Client: My target is a TonB C-terminal domain-containing protein from Gammaproteobacteria: MRKLVSLSILSVFVMSCASLKPNETTQAFAEEPIRYIDLTADSKMDLIERYWVVIKSADPKYPVDAARRGLSGCVDFIVAIDSNGTLSGFKIKKSYPEGVFDKSAAAALNRWKWSASKDNIENTPVLTTTQLNFMVSNSKNKAETEKQCDFSHI

My starting nanobody is: QVQLVESGGGLVQAGGSLRLSCAASGYTSSIKTMGWFRQAPGKEREGVAAMDTGDGTTLYADSVKGRFTISRDKGKNTVYLQMDSLKPEDTATYYCAASSFGGYLGPPEQWGQGTQVTVSS

In silico complex, binder last:
């Protein structure tokens, strides 16, 4: 009786070879031509300085209605920095009060510029986070603003 | 999942016009921006034009401003790139892209297959 052990070995390697389809991996969009490194996790926040440094920031326009109502607040963004050191995209993670400062914060953020850090030879695009703060001296929502907007960034 | 299909590329004389189309299908409610990138041989892929699918706000690369116009159909499933006053420098493969991010299509999350535009002098 021939042992089919050699056939078992052959079938195992055939199955392994069949699962290796380099043509499918070469056609997969996992190799996107513009790939962003995601630095948005809390454990990665300090890594942004190894990629990009802010060289121009713009102050947001304070919304007139918010100023009249004595409203302070913040907008937390996920920010996409492209290979030119400009804002290529954003998402609002959180805003307080909801919707009040969003447009003004986004307009200001769109005027920001970054320069590649010395270690960022390839001008690698990244996702990072930033918070834009809105403070009025006679705030009617000061206590809630302090709870909602983490000002521990001193 | 979202699929993007481009059409409308071709060969044109300098000063001529072309109109590119990009049809989106699948889970299109996730799309915040759609637009166009291009890539010439030996160069990096660059943004050309983008549109916010909600409010219709548009952004253009400086090199195409005033010559190219991005627009959309009534159903918002198709975006167009009208390319006027074409120059040899506009020769590239043009890619439709979509993103769930606002702004200028960064990061691009879905890509079309690309359509060739060739502008002869």
């Amino acid at each position: 009786m021939r042992k089919l052990v050699s056939l078992s070995i052959l079938s195992v390697f055939v199955m392994s070879c069949a699962s290796l389809k380099p043509n499918e991996t070469t056609q997969a969009f996992a190799e996107e031509p513009i790939r962003y490194i995601d630095l948005t996790a809390d454990s990665k926040m300090d890594l942004i300085e190894r990629y990009w440094v802010v060289i121009k920031s713009a102050d947001p326009k304070y919304p007139v209605d918010a100023a009249r109502r004595g409203l302070s607040g913040c907008v937390d963004f996920i920010v996409a920095i492209d290979s030119n050191g400009t804002l290529s995209g954003f998402k609002i993670k959180k805003s307080y009060p909801e919707g009040v400062f969003d447009k003004s914060a986004a307009a200001a953020l769109n005027r920001w510029k970054w320069s590649a850090s010395k270690d960022n030879i390839e001008n690698t695009p990244v996702l990072t986070t930033t918070q834009l703060n809105f403070m009025v001296s006679n705030s009617k929502n000061k206590a809630e603003t302090e709870k909602q907007c983490d000002f521990s960034h001193i | 999942q979202v699929q993007l299909v481009e059409s409308g590329g071709g060969l044109v004389q300098a000063g001529g016009s072309l109109r590119l189309s990009c049809a989106a299908s699948g889970y299109t409610s996730s799309i915040k921006t759609m637009g166009w990138f291009r890539q010439a041989p030996g160069k990096e892929r660059e943004g050309v034009a983008a549109m916010d699918t909600g409010d219709g706000t548009t952004l253009y690369a400086d090199s195409v401003k005033g010559r190219f116009t991005i627009s959309r159909d009534k159903g918002k499933n198709t975006v167009y790139l009208q390319m006027d006053s074409l120059k040899p420098e506009d020769t590239a493969t043009y890619y439709c892209a979509a993103s769930s991010f606002g702004g200028y299509l960064g990061p691009p999350e879905q890509w079309g297959q690309g359509t060739q535009v060739t502008v002869s002098s």

Where do they meet?

Consultant: Numbering each chain sequentially, the binder's CDR3 loop forms backbone hydrogen bonds with target strand residues S88 and F90, while its framework rests against target loop residues E32 to I34. All structures and binding outcomes here are computed, not measured.

Client: Binder G103 grazes target S88 and F90, and G106 bonds to the S88 backbone. Does G103S+G106A weaken binding?

Consultant: Yes, predicted binding is far weaker, with no reliable pose. The loop may need glycine's small size or flexibility at one or both positions.

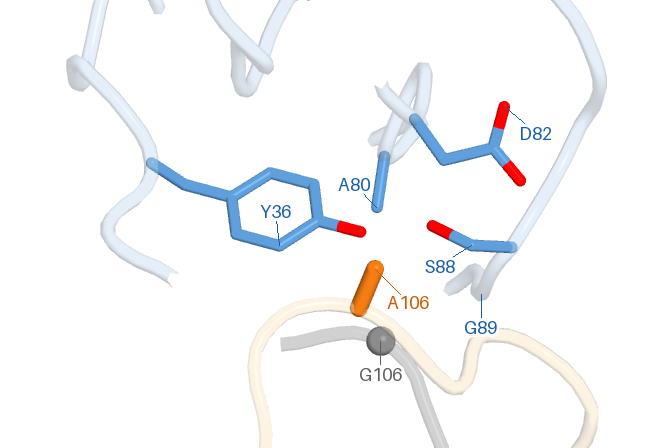
G106A overlaid on the baseline pose near target Y36 and S88, with the old residue gray, the new orange and the target blue. Only one of the repeated predictions is pictured each time, with dashes for its possible hydrogen bonds; the discussion ignores those that don't recur across predictions.

Client: Binder G102 bonds to the target's F90 backbone, and P107 touches target Y36 and L127. Does G102R+P107A gain or lose affinity?

Consultant: It loses much of its predicted affinity and has no dependable placement. Losing proline's rigidity could matter, but so could adding arginine.

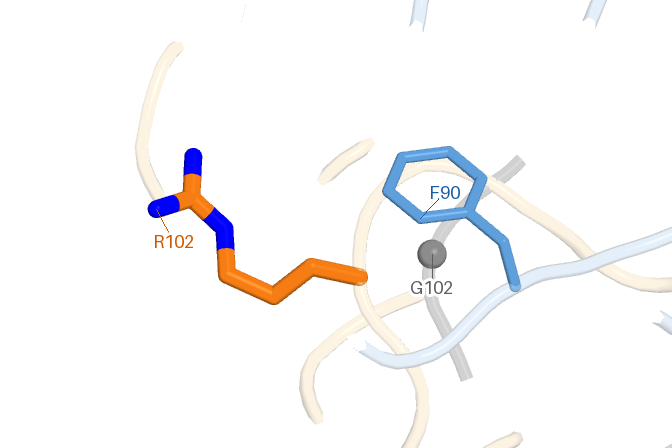
G102R overlaid on the baseline pose beside target F90.

Client: Binder L105 grazes target S88, G106 bonds to it, and P108 touches target I34. Is L105F+G106E+P108D better, worse or equivalent?

Consultant: Far worse in the prediction, with no clear pose. Two new acidic groups may be costly to bury.

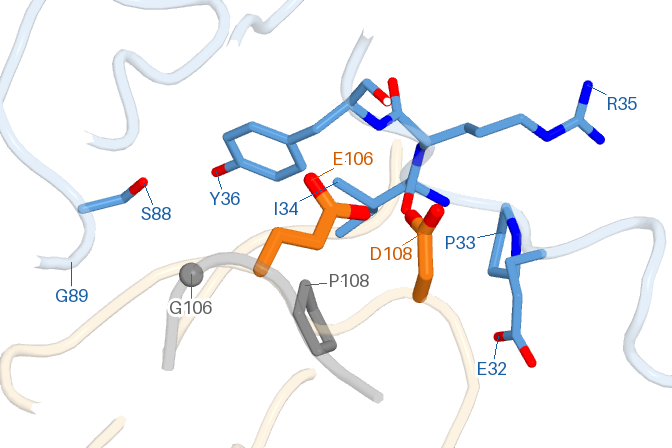
G106E+P108D overlaid on the baseline pose near target I34, Y36 and S88.

Client: Binder F101 nestles among target I78, G89, F90, K91 and L127. Does F101E+G102S+P108L, which also alters the partners of target F90 and I34, compromise recognition?

Consultant: Yes, predicted recognition suffers severely, and no convincing complex forms. A charge in that largely hydrophobic patch is a plausible cause.

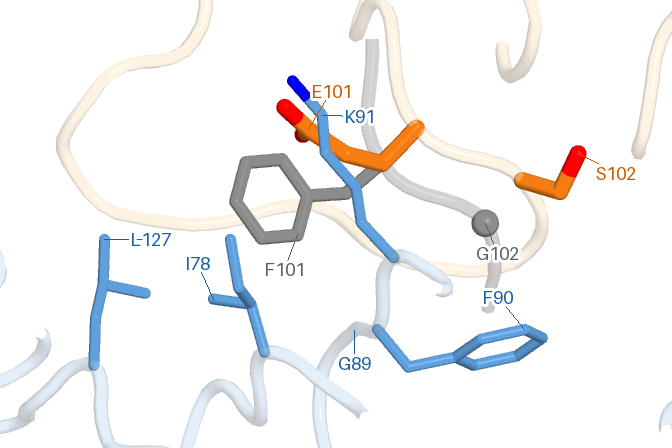
F101E+G102S overlaid on the baseline pose near target I78, F90 and L127.

Client: Binder S29 and Q110 have no steady contacts, while G102 has its backbone bond. Does S29D+G102V+Q110K weaken binding?

Consultant: No, predicted binding is far stronger, and this becomes the baseline. V102 keeps the bond and adds packing against target F90. That probably helps, since D29 and K110 make no lasting contact, though no substitution is tested alone.

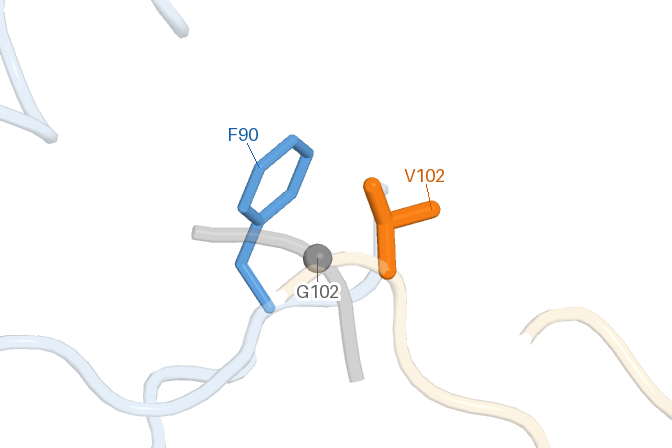
G102V beside target F90.

Client: Binder F101 fills the hydrophobic patch, and Y104 bonds to the target's S88 backbone. Does F101V+Y104A gain or lose affinity?

Consultant: A large loss is predicted, without a trustworthy pose. Smaller side chains may leave gaps where the rings sit.

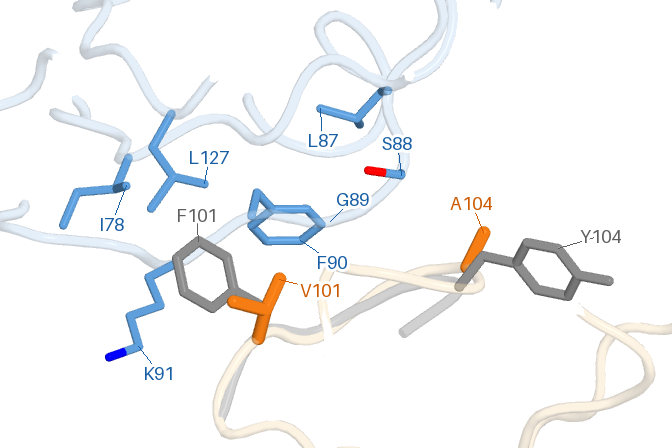
F101V+Y104A overlaid on the baseline pose near target I78, S88 and F90.

Client: F101I+G103K+Y104F changes those same positions plus G103, which brushes target S88 and G89. How does it rate?

Consultant: Far worse, as modelled, with its placement uncertain. Hydrophobicity alone may not suffice at 101, or lysine may crowd the turn.

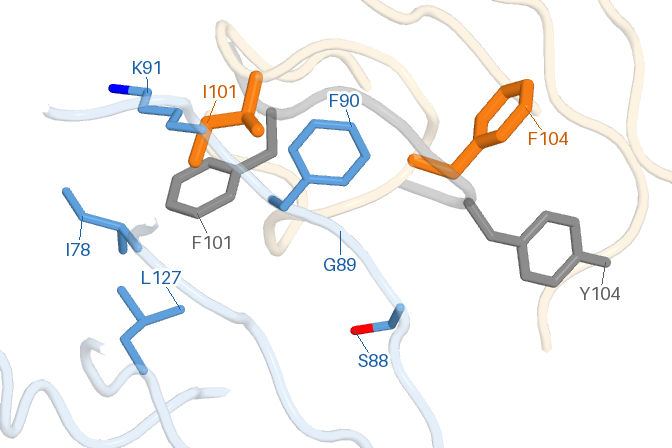
F101I+Y104F overlaid on the baseline pose near target I78, S88 and L127.

Client: Binder S100 hydrogen-bonds to target K91, and P108 touches target I34 and Y36. Does S100T+P108G compromise recognition?

Consultant: Yes, badly, with no secure pose predicted. Threonine's extra methyl could disturb the bond, or glycine could sacrifice packing and loosen the loop.

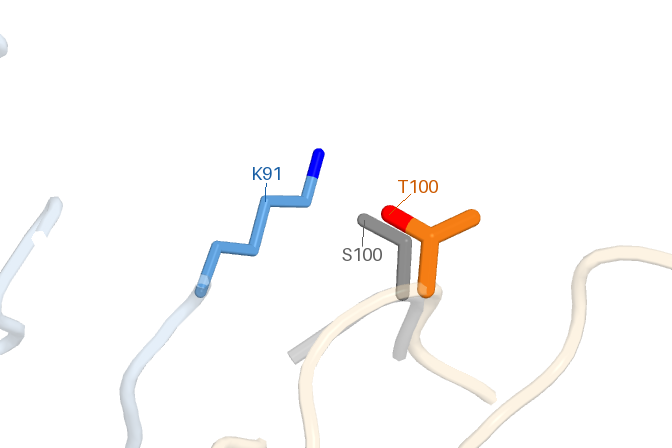
S100T overlaid on the baseline pose beside target K91.

Client: S100L+F101N+G103V alters the partner of target K91, the ring in the patch and the glycine near target S88. Is binding weaker?

Consultant: Yes, it is expected to be far weaker, and the pose is unresolved. Likely liabilities include losing serine's hydroxyl and putting polar asparagine against hydrophobic residues.

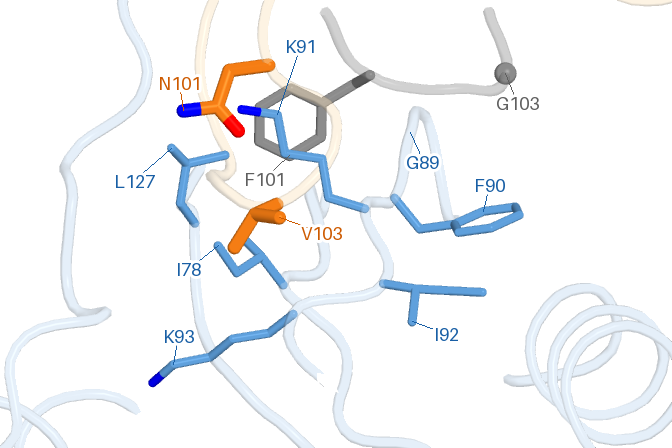
F101N+G103V overlaid on the baseline pose near target I78, F90 and K91.

Client: Binder V102 lies against target F90, and P107 against target Y36 and L127. Does V102Y+P107V gain or lose affinity?

Consultant: It gains predicted affinity and becomes the baseline, in a different pose. Y102 retains the F90 interactions and reaches target L20, while V107 keeps only Y36. The ring's longer reach may outweigh the lost contact.

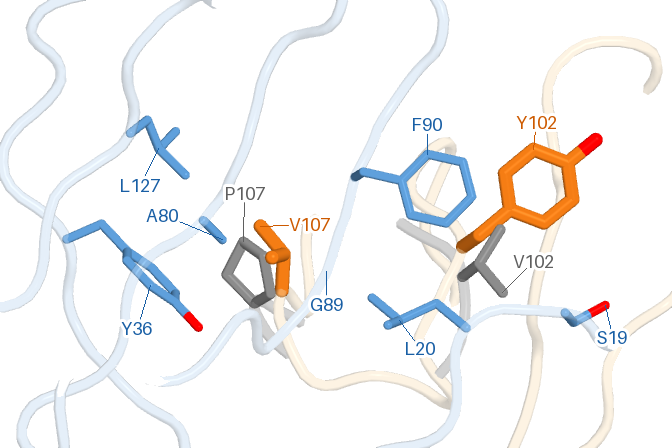
V102Y+P107V near target L20, Y36 and F90, with the previous binder overlaid on the new pose.

Client: Y102V+V107P+P108L reverses both substitutions and replaces P108, which now just skims target P33. Better, worse or equivalent?

Consultant: Better by prediction, so it is the new baseline. L108 packs against target P33, V102 touches target K21 and F90, and P107 regains target L127. Binder D52 gains a salt bridge to K21, and Y104 and L105 reach target E24 and A28, although binder R45 loses P33 and G106 loses a bond to target Y36.

Only P108L separates this candidate from the S29D+G102V+Q110K baseline, so leucine accounts for the advance over that design, perhaps by letting the target's loops settle more closely.

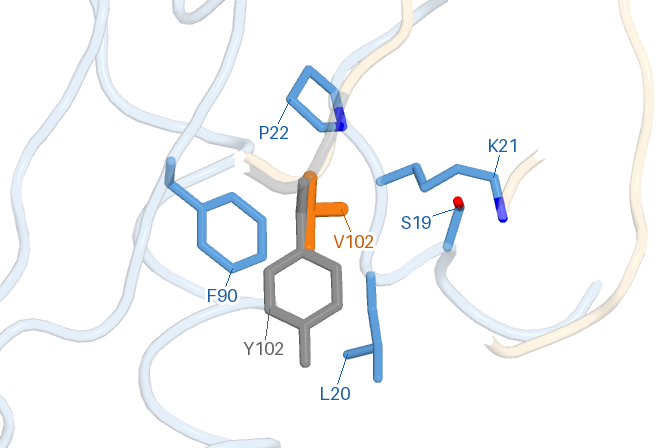
Y102V near target L20, K21 and F90.

Client: Binder L105 touches target A28 and F29 and bonds through its backbone to Y36. With V102 and P107 placed as you describe, does V102H+L105Y+P107I compromise recognition?

Consultant: Yes, the predicted loss is large, and the pose shifts. H102 still holds target F90, but Y105 moves to target Q27 and S88, and I107 lacks the L127 contact. Binder G47 loses its backbone bond to target F29, and binder E44 nears the like-charged target E31. Disruption around F29 may explain the loss.

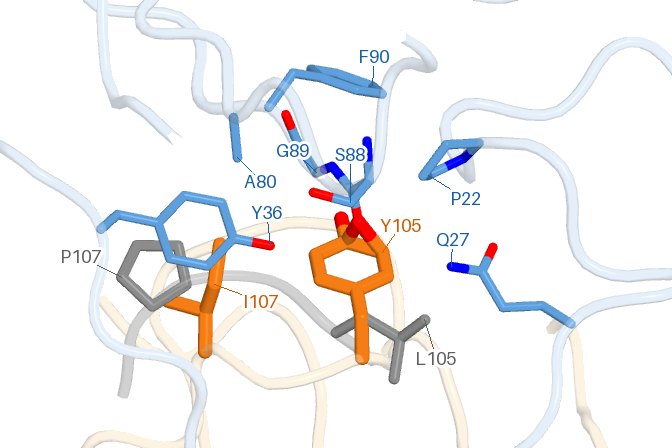
L105Y+P107I near target Q27, Y36 and S88.

Client: In the binder's CDR2, A50 touches target F29, and L59 touches target E24 and F29. Y104 lies against target K21 and E24. Does A50L+L59I+Y104K weaken binding?

Consultant: Yes, modelled binding is weaker. L50 and I59 still touch F29, and K104 gains a salt bridge to E24, but the G47 bond and L108's contact with P33 disappear. Extra bulk may displace F29.

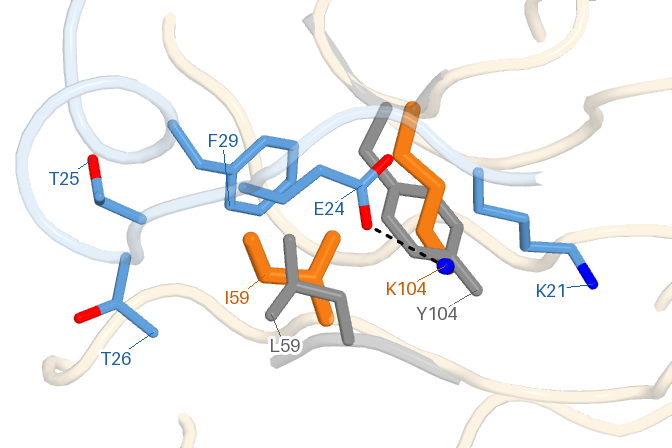
Y104K+L59I near target E24, T26 and F29.

Client: L59V+G103L+Y104R changes both of those partners of target E24, plus G103, which skims target P22, S88 and G89. Is affinity gained or lost?

Consultant: Computed affinity drops sharply, leaving no credible pose. Leucine may not fit at 103, but there are no contacts to confirm that.

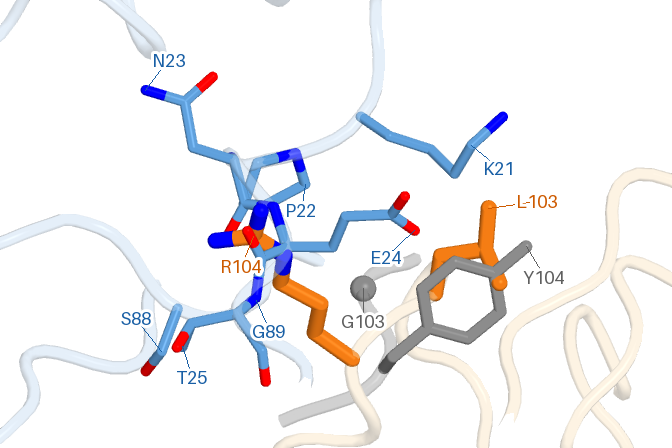
Y104R+G103L overlaid on the baseline pose near target K21, E24 and S88.

Client: Binder Y104 covers target K21 and E24, and L105 covers target A28 and F29. How does Y104L+L105G compare?

Consultant: It is predicted to bind worse. L104 only grazes F29, and G105 keeps just the backbone bond to Y36. Lost side-chain packing is the likely cost.

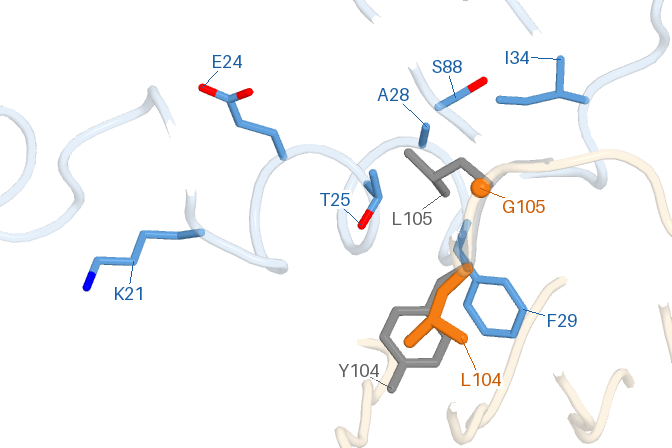
L105G+Y104L near target E24, A28 and F29.

Client: Binder F101 contacts target I78, F90, K91 and L127, while G103 makes only glancing contact. Does F101L+G103K compromise recognition?

Consultant: Yes, predicted recognition is far poorer, with no settled pose. Leucine may not replace the flat ring, or 103 may need glycine.

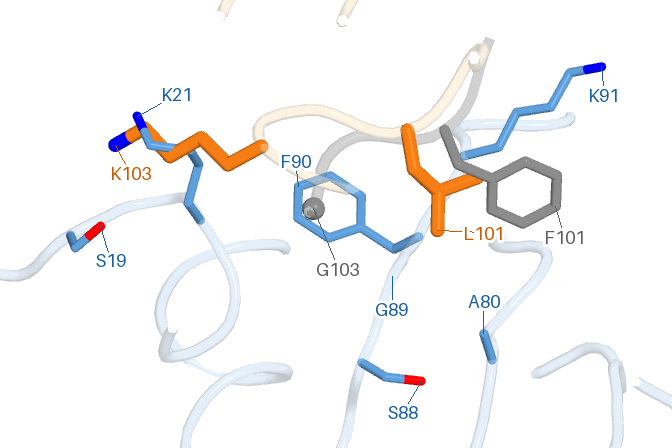
F101L+G103K overlaid on the baseline pose near target S88, F90 and K91.

Client: Which design comes out best overall?

Consultant: The one carrying S29D+G102V+P108L+Q110K, predicted to bind far better than the start through a confidently modelled interface: QVQLVESGGGLVQAGGSLRLSCAASGYTDSIKTMGWFRQAPGKEREGVAAMDTGDGTTLYADSVKGRFTISRDKGKNTVYLQMDSLKPEDTATYYCAASSFVGYLGPLEKWGQGTQVTVSS

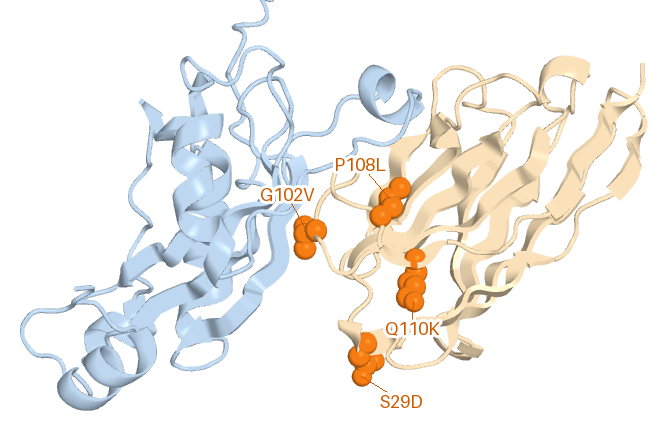
The final complex, with the target pale blue, the binder pale orange and side chains differing from the start as orange spheres.

Client: What does this target want from a binder?

Consultant: The predictions favor a CDR3 whose backbone pairs with target S88 and F90, with S100 bonding to target K91 and aromatic F101 in the hydrophobic patch. They favor valine at 102 against F90, though tyrosine is accommodated, along with proline or valine at 107 against target Y36 and leucine at 108 against target P33.

Binder Y104 and L105 supply packing around target E24 and A28. Small A50, with F37 and L59, surrounds target F29, while acidic D52 and D55 pair with target K21.

The predictions argue against replacing binder S100, F101, G103, Y104, L105 or G106. Every candidate doing so fares worse, although each carries several substitutions, so individual blame remains uncertain.